# Side chains at the interface of a minibinder and stress response regulator protein 1

The target was stress response regulator protein 1, possibly a single domain of it: MFSIILPRVAPLPGYTELAPPAQAVAAPVRSDALAGLRVLCVDNDEEILDGMRALLGRWQVQVITAATVDQALEKIAERPQVMLVDYHLHDRMDGLDALVALRDAAGYPLPGALLTADGRDELKRMARERGYRVLTKPIKPASLRAFLGALRDAQ

The starting design was an 82-residue minibinder: DLERLKREAERLVEELKELADELGDAEVRYRYERERMAFEIVRDIEDDDLTEEQYEDLAEALRRLIRGMREFIRAIRRALSQ

The predicted pose of the binder on its target:
């Protein structure tokens, strides 16, 4: 649920996002700009989690991994700042429902994205209605880095 | 070295694709798609100027990928020979 809000004299809401204009394309997010960010990755495939750990580790992200929804709920205690949740978890709920459950369990603003190979407009609409973006697989490092950078900047 | 591990992982992804295409089995197709996605994540990681820890993380991710694909392919071929 990103929107572009043109500048005005009203005070900024506490958690309302201001979508920056897309004019700053000359400099990508530097590799150290994400250092220390705590990212919760939820995927039932350990090899995907390994890959995400290696990728995010390139940027010194503190990666929190969970293979199940119940593990992810336990990991909320580590206070993740962003969630990346696979849509097909093969668990008691799908990834979109998991994002909602994790947000509710956190009790603080916890932005995130749904990861899927399925780019259907319906799924994107459903995720947007819940306040989440969809990141389509295959996940490109530059795109993920930019997404995380934008979320960090919006806080 | 990482290039050797990447070449081996890529070879195994292609072998698993061929099996998925030949068999038409939904479970084999699903496993191939997840292995391919995991490989693509690590293949595209910028690997210049890696720290020692980053190098070992990437190498370990590739080794686990290779081991998992080898085990799955062997299980498929054993089942087909019976």
């Amino acid at each position: 649920m990103f929107s572009i809000i043109l500048p005005r004299v009203a005070p900024l809401p506490g958690y309302t996002e201001l979508a920056p204009p897309a004019q700053a394309v000359a400099a990508p997010v530097r590799s150290d700009a994400l250092a220390g960010l705590r990212v919760l990755c939820v995927d039932n495939d350990e090899e995907i989690l390994d890959g995400m750990r290696a990728l995010l580790g390139r940027w010194q992200v503190q990666v929190i991994t969970a293979a199940t929804v119940d593990q992810a709920l336990e990991k909320i205690a580590e206070r993740p700042q962003v969630m990346l949740v696979d849509y097909h978890l093969h668990d008691r709920m799908d990834g979109l429902d998991a994002l909602v459950a994790l947000r509710d369990a956190a009790g603080y603003p916890l932005p995130g994205a749904l990861l899927t190979a399925d780019g259907r407009d319906e799924l994107k609409r459903m995720a947007r209605e819940r306040g989440y973006r969809v990141l389509t697989k295959p996940i490109k490092p530059a795109s993920l880095r930019a997404f995380l950078g934008a979320l960090r900047d919006a806080q | 070295d990482l290039e050797r591990l990447k070449r081996e992982a890529e070879r195994l992804v292609e072998e698993l694709k061929e099996l998925a295409d030949e068999l038409g089995d939904a479970e084999v197709r699903y496993r191939y798609e997840r292995e391919r996605m995991a490989f693509e994540i690590v293949r595209d990681i910028e690997d210049d100027d890696l720290t020692e820890e980053q190098y070992e993380d990437l190498a370990e991710a590739l080794r686990r990928l290779i081991r998992g694909m080898r085990e799955f392919i062997r299980a498929i071929r054993r089942a087909l020979s019976q």

## The site

On the target, a helical stretch from E47 to R58 offered nonpolar surface at I48, G51, M52, A54 and L55, bordered by charges. Beside it lay an acidic cluster (D43, D45 and D86), H90, and a segment carrying K137, P138 and P141. The binder met this site with helix 2, helix 3 and the loop between them.

All structures and binding changes here were predicted by computation, and none was observed in an experiment. Each candidate carried one substitution and was compared with the incumbent, the best design up to that point.

## The binder's loop and its flanking helices

The first candidate, L50Y, replaced a leucine in the binder's loop that rested against target R58. It came out far behind the starting design in the prediction. No reliable bound arrangement emerged, so the tyrosine's contacts were unknown. Leucine can nestle against the hydrocarbon stem of an arginine, and a rigid, larger ring may not have fitted that space.

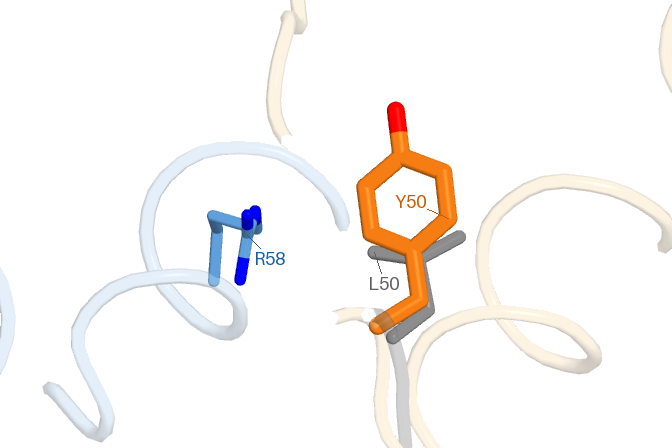
L50Y beside target R58, overlaid on the earlier pose, with the old side chain gray, the new one orange and target residues blue. These views use one predicted model apiece and draw its polar contacts as dashes; the description keeps to bonds found in a majority of the models.

V42L lengthened a helix 2 valine that only grazed target G51. This candidate was expected to be a much weaker binder, and the model could not place it with confidence. Glycine has no side chain and lets a partner helix approach closely, so the longer leucine perhaps obstructed that approach.

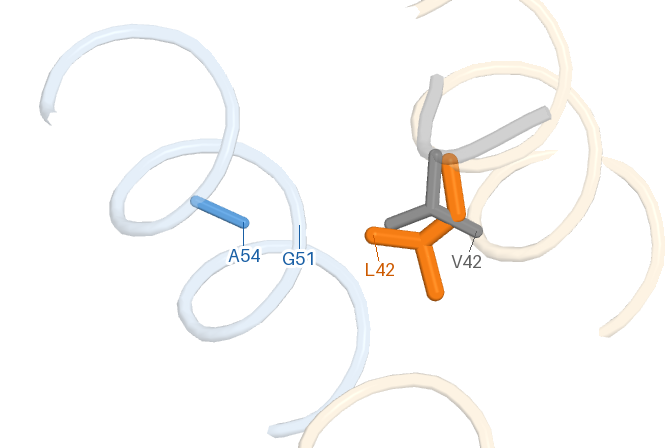
V42L with target G51 and A54.

In helix 3, binder R64 lay against target D50 and formed a salt bridge with it, while also sitting near the like charge of target R53. R64L fell far behind in the prediction. Its pose was uncertain, but leucine cannot pair with a carboxylate, and losing that attraction probably outweighed any relief from R53.

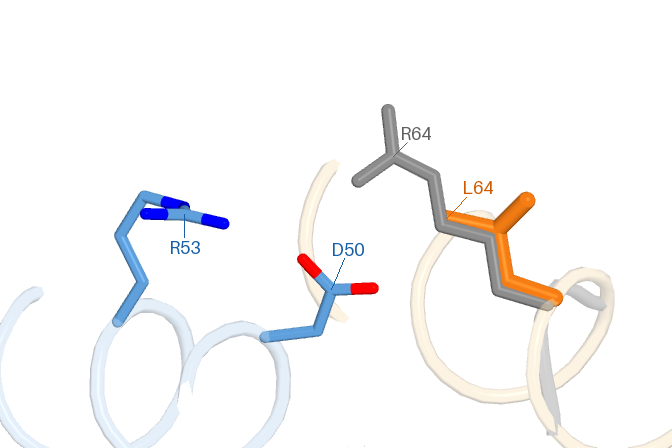
R64L with target D50 and R53, overlaid on the earlier pose.

E40I changed a helix 2 glutamate that touched target P138. The prediction pointed to a much weaker binder, with no dependable pose. Although a nonpolar side chain might seem a natural partner for proline, isoleucine branches close to the backbone and may have fitted less easily than flexible glutamate. The one known contact did not explain so large a loss.

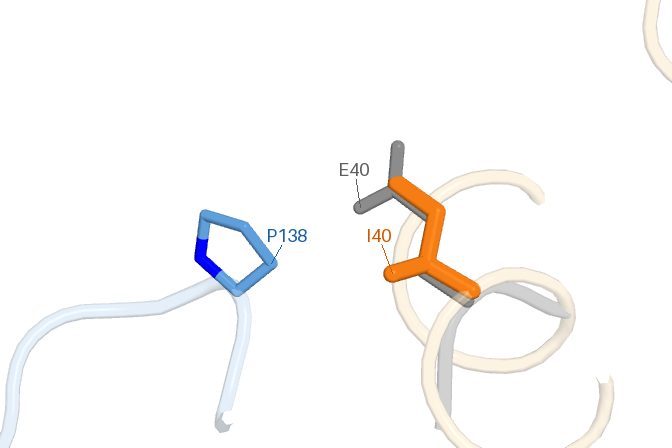
E40I with target P138, overlaid on the earlier pose.

Binder R34 reached into the target's acidic cluster, forming salt bridges with D43, D45 and D86 and a hydrogen bond to N44, despite the positive K137 nearby. R34E reversed its charge and came out far behind in the prediction. The complex could no longer be modelled convincingly, most likely because a carboxylate now faced a group of other carboxylates.

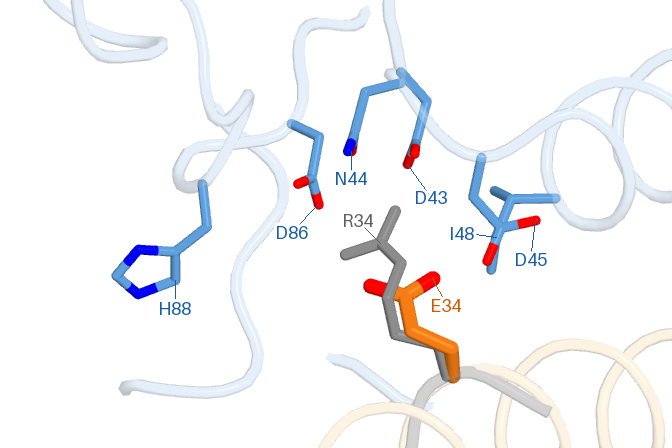
R34E with target D43, N44, D45, I48, D86 and H88, overlaid on the earlier pose.

At the start of the binder's loop, I45 leaned on target A54 and L55. I45V shortened it by a carbon and came out about level in the prediction, so the starting design remained the incumbent. Valine kept L55 but lost A54, which binder L58 now touched, and binder M37 drew away from target K137. A neighbor taking over the vacated surface may have offset the smaller side chain.

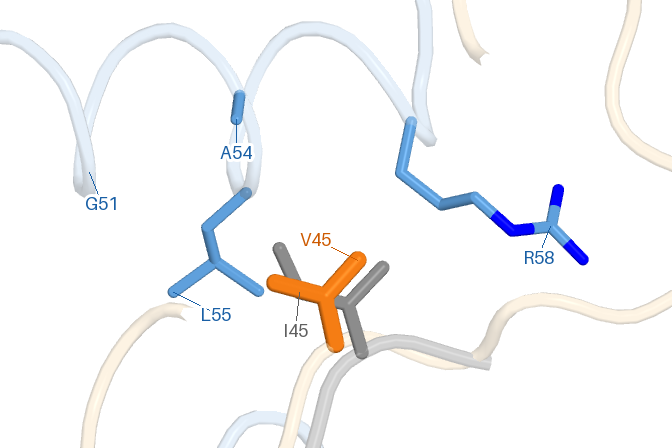
I45V with target G51, A54, L55 and R58.

## Helix 2 opposite target K137

M37E put an acid in place of the binder methionine that lay against target K137. The candidate came out far ahead in the prediction and became the incumbent. Glutamate retained the contact with K137, added a salt bridge to it and also touched target I48. The ion pair apparently more than paid for the nearness of the target's acidic D43 and D86.

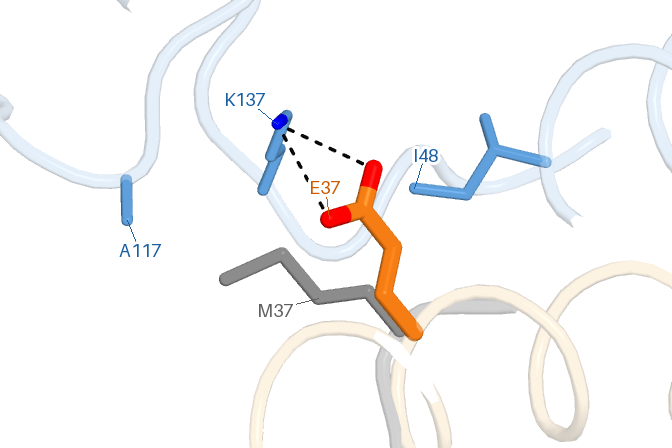
M37E with target I48, A117 and K137.

E37L then exchanged that glutamate, with its salt bridge to K137 and its contact with I48, for a branched hydrocarbon. A much weaker binder was expected, and no trustworthy pose was found. Together with the methionine result, this suggested that nonpolar contact alone served poorly beside the lysine's charged tip.

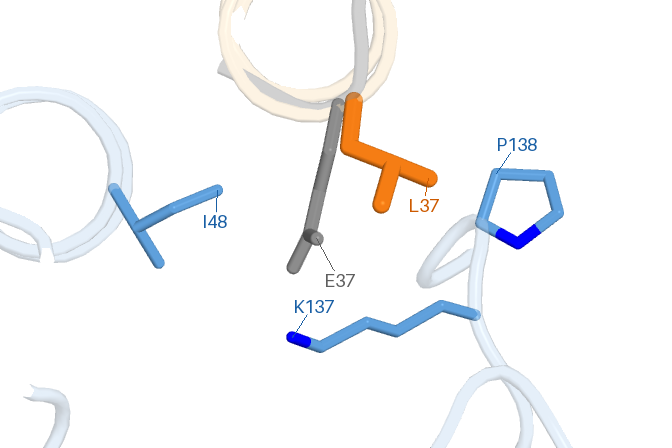
E37L with target I48, K137 and P138.

E37Q kept the shape of the glutamate that paired with K137 while removing its charge. It came out behind the incumbent in the prediction. Glutamine still lay against K137 and hydrogen-bonded to it, but the salt bridge and the I48 contact were gone. Because the two side chains are so alike in size, the comparison pointed to charge as the useful property.

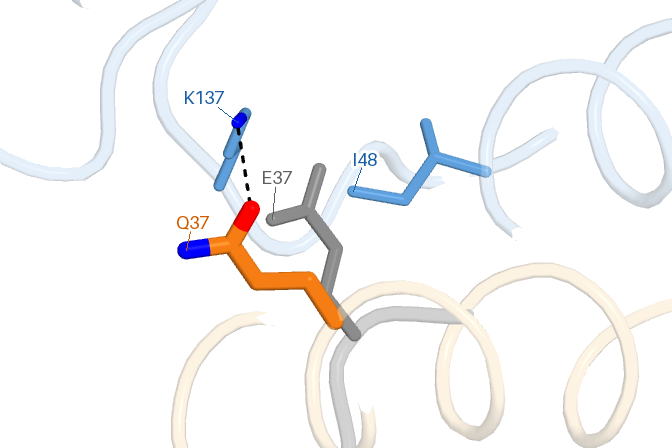
E37Q with target I48 and K137.

## Helices 2 and 3, from target E47 to P141

L65A trimmed a helix 3 leucine that rested on target E47. The prediction put it far behind the incumbent and left its placement unresolved. Alanine was probably too short to cover the glutamate's stem, and the binder's own helices may also have lost some support.

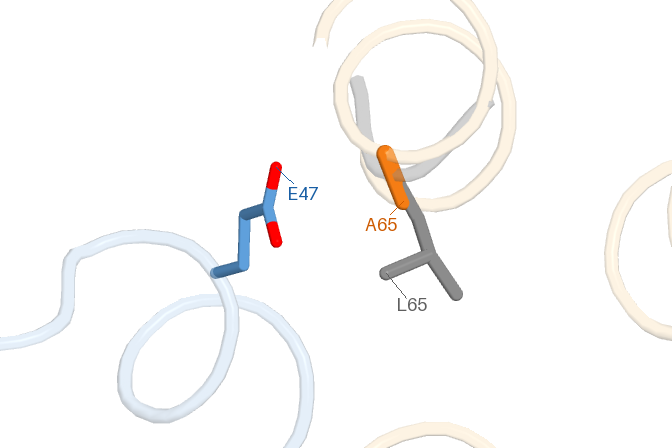
L65A with target E47, overlaid on the earlier pose.

Farther along helix 3, binder F72 had no lasting contact with the target. F72L was expected to be a stronger binder and took over as the incumbent, with E37 retained. Leucine made no consistent target contact either, so the interface did not explain the gain. A change in the binder's internal packing was one possibility.

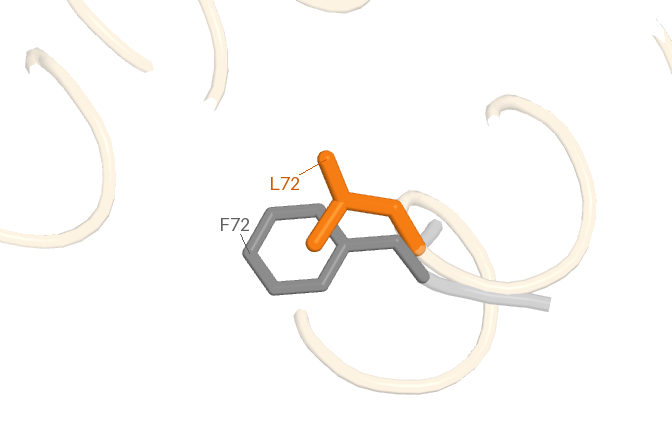
F72L, with no target residue near enough to be drawn.

Binder A38 sat against target E47 and I48. A38T, which added a hydroxyl and a methyl group, came out far behind in the prediction. Threonine touched the same residues, but binder I41 lost target M52 and binder L65 lost E47. The branched side chain may have wedged the surfaces apart, disturbing contacts some distance away.

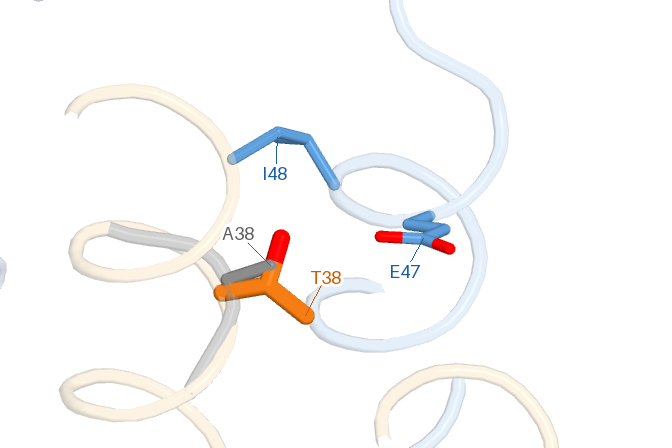
A38T with target E47 and I48.

D44P altered the end of helix 2, where the binder's aspartate met target P141. The result was expected to be a weaker binder. Proline still touched P141, and binder V42 settled against target G51, but the backbone hydrogen bond between binder E46 and target R58 disappeared. Proline restricts the backbone and plausibly reshaped the entry to the loop.

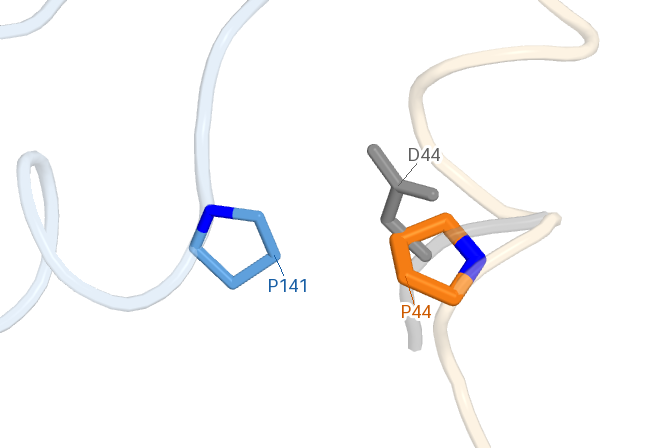
D44P with target P141, the old binder overlaid on the new pose.

Binder E35 lay close to target E47, one negative charge beside another. With E35K, the candidate came out ahead in the prediction and became the incumbent, keeping E37 and L72. Lysine lay along E47 and formed a salt bridge with it. Turning a repulsion into an attraction was the likely source of the gain.

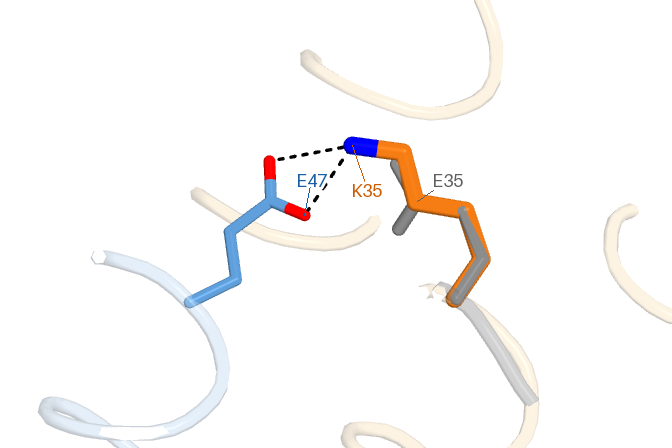
E35K with target E47.

E37S shortened and neutralized the binder glutamate that touched I48 and paired with K137. It trailed the incumbent in the prediction. Serine scarcely reached either residue, and the binder shifted on the target, with R34 picking up a salt bridge to D45. That evidently did not make up the loss. Of the side chains tried at position 37, only glutamate offered both reach and negative charge.

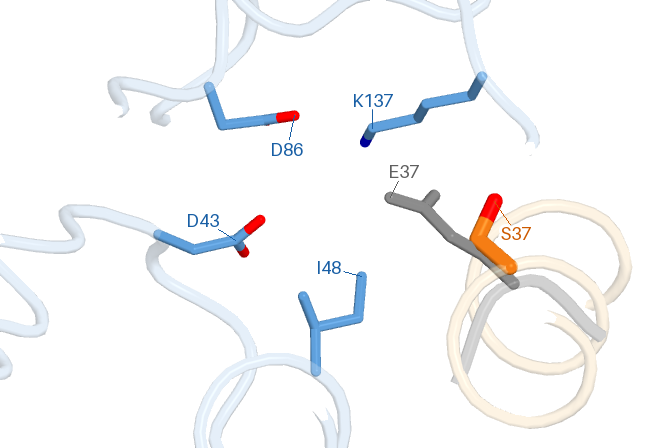
E37S with target D43, I48, D86 and K137.

## Along the target's helix from E47 to R58

Binder D48 held target R58 through both a backbone hydrogen bond and a salt bridge. D48E lengthened the side chain with no real change in predicted binding, and the incumbent stayed. The backbone bond survived while the salt bridge did not, suggesting that this particular ion pair contributed little.

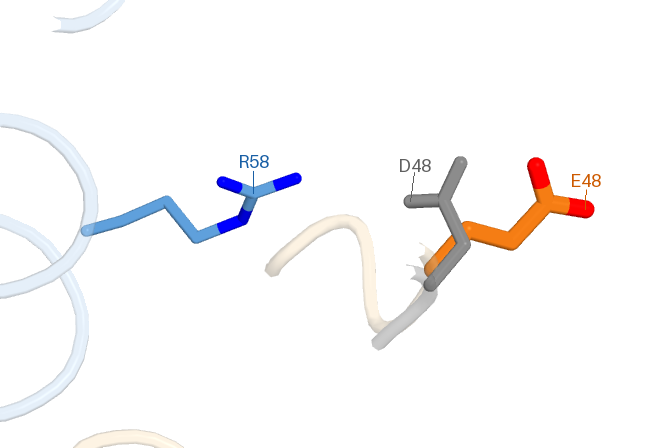
D48E with target R58.

A38M placed a long, flexible side chain where the binder's alanine met target E47 and I48. This candidate was expected to be a weaker binder. Methionine extended the contact to target G51, and binder I41 gained I48. However, binder R34 lost its salt bridge to D86, while Y30 and K35 lost their packing against target H90 and E47, respectively. As with threonine, extra bulk seemed to unseat neighbors, although methionine's flexibility may have softened the cost.

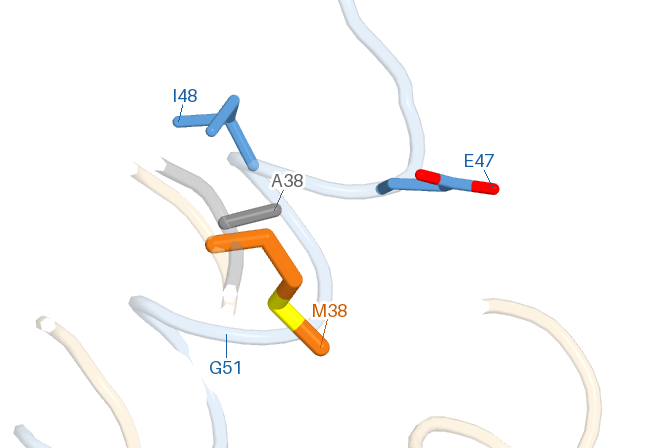
A38M with target E47, I48 and G51.

A61I enlarged a helix 3 alanine that touched target D50. It came out neither ahead nor behind in the prediction and was not carried forward. Isoleucine kept the D50 contact, binder Q54 traded a hydrogen bond to the backbone of target G57 for one to R58, and binder L65 lost E47. The position apparently had room for bulk but gained nothing from it overall.

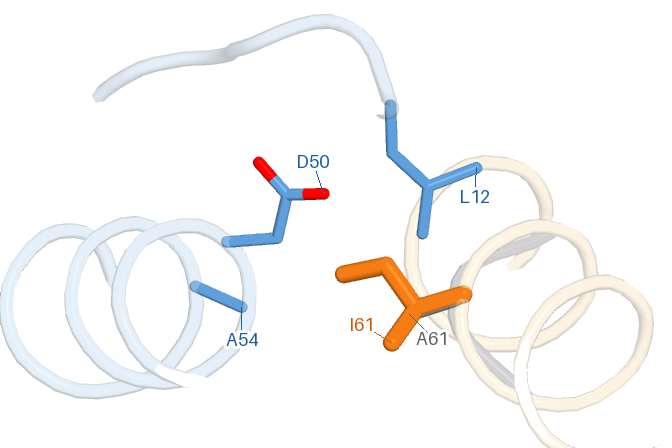
A61I with target L12, D50 and A54, the old binder overlaid on the new pose.

## What the target wants at its interface

The best design combined M37E, F72L and E35K. It came out far ahead of the start in the prediction, and its interface was modelled with confidence.

Its sequence was: DLERLKREAERLVEELKELADELGDAEVRYRYERKREAFEIVRDIEDDDLTEEQYEDLAEALRRLIRGMRELIRAIRRALSQ

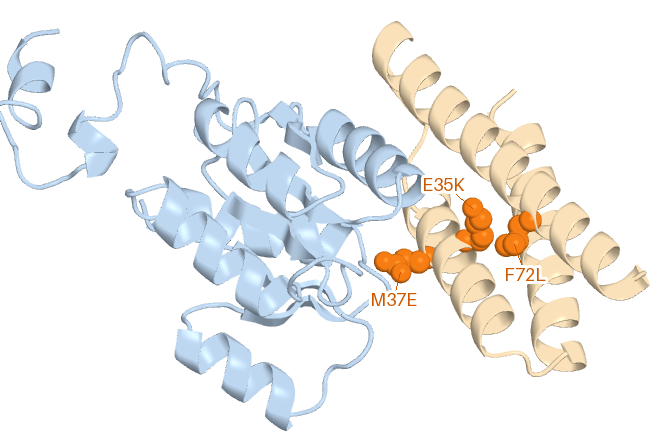
The whole final complex, with the target pale blue, the binder pale orange and the side chains that differ from the start as orange spheres.

The predictions favored charges matched locally to the target: binder R34 in the acidic cluster, E37 against K137, K35 against E47 and R64 against D50. Reversing the charge at 34 or removing it at 37 or 64 was disfavored, whereas the salt bridge from binder D48 appeared dispensable.

They also favored a close fit along the target's helix, with alanine at binder position 38, valine at 42 and leucine at 50 and 65. Binder I41 covered target G51, M52 and L55, and Y30 met H90, but neither was varied. Positions 45 and 61 tolerated valine and isoleucine, respectively, and leucine was preferred to phenylalanine at 72 for reasons the contacts did not reveal.

The changes to avoid, by these predictions, were added bulk at 38, 42 or 50, alanine at 65, isoleucine at 40, and proline at 44, just before the loop whose backbone bonded to target R58.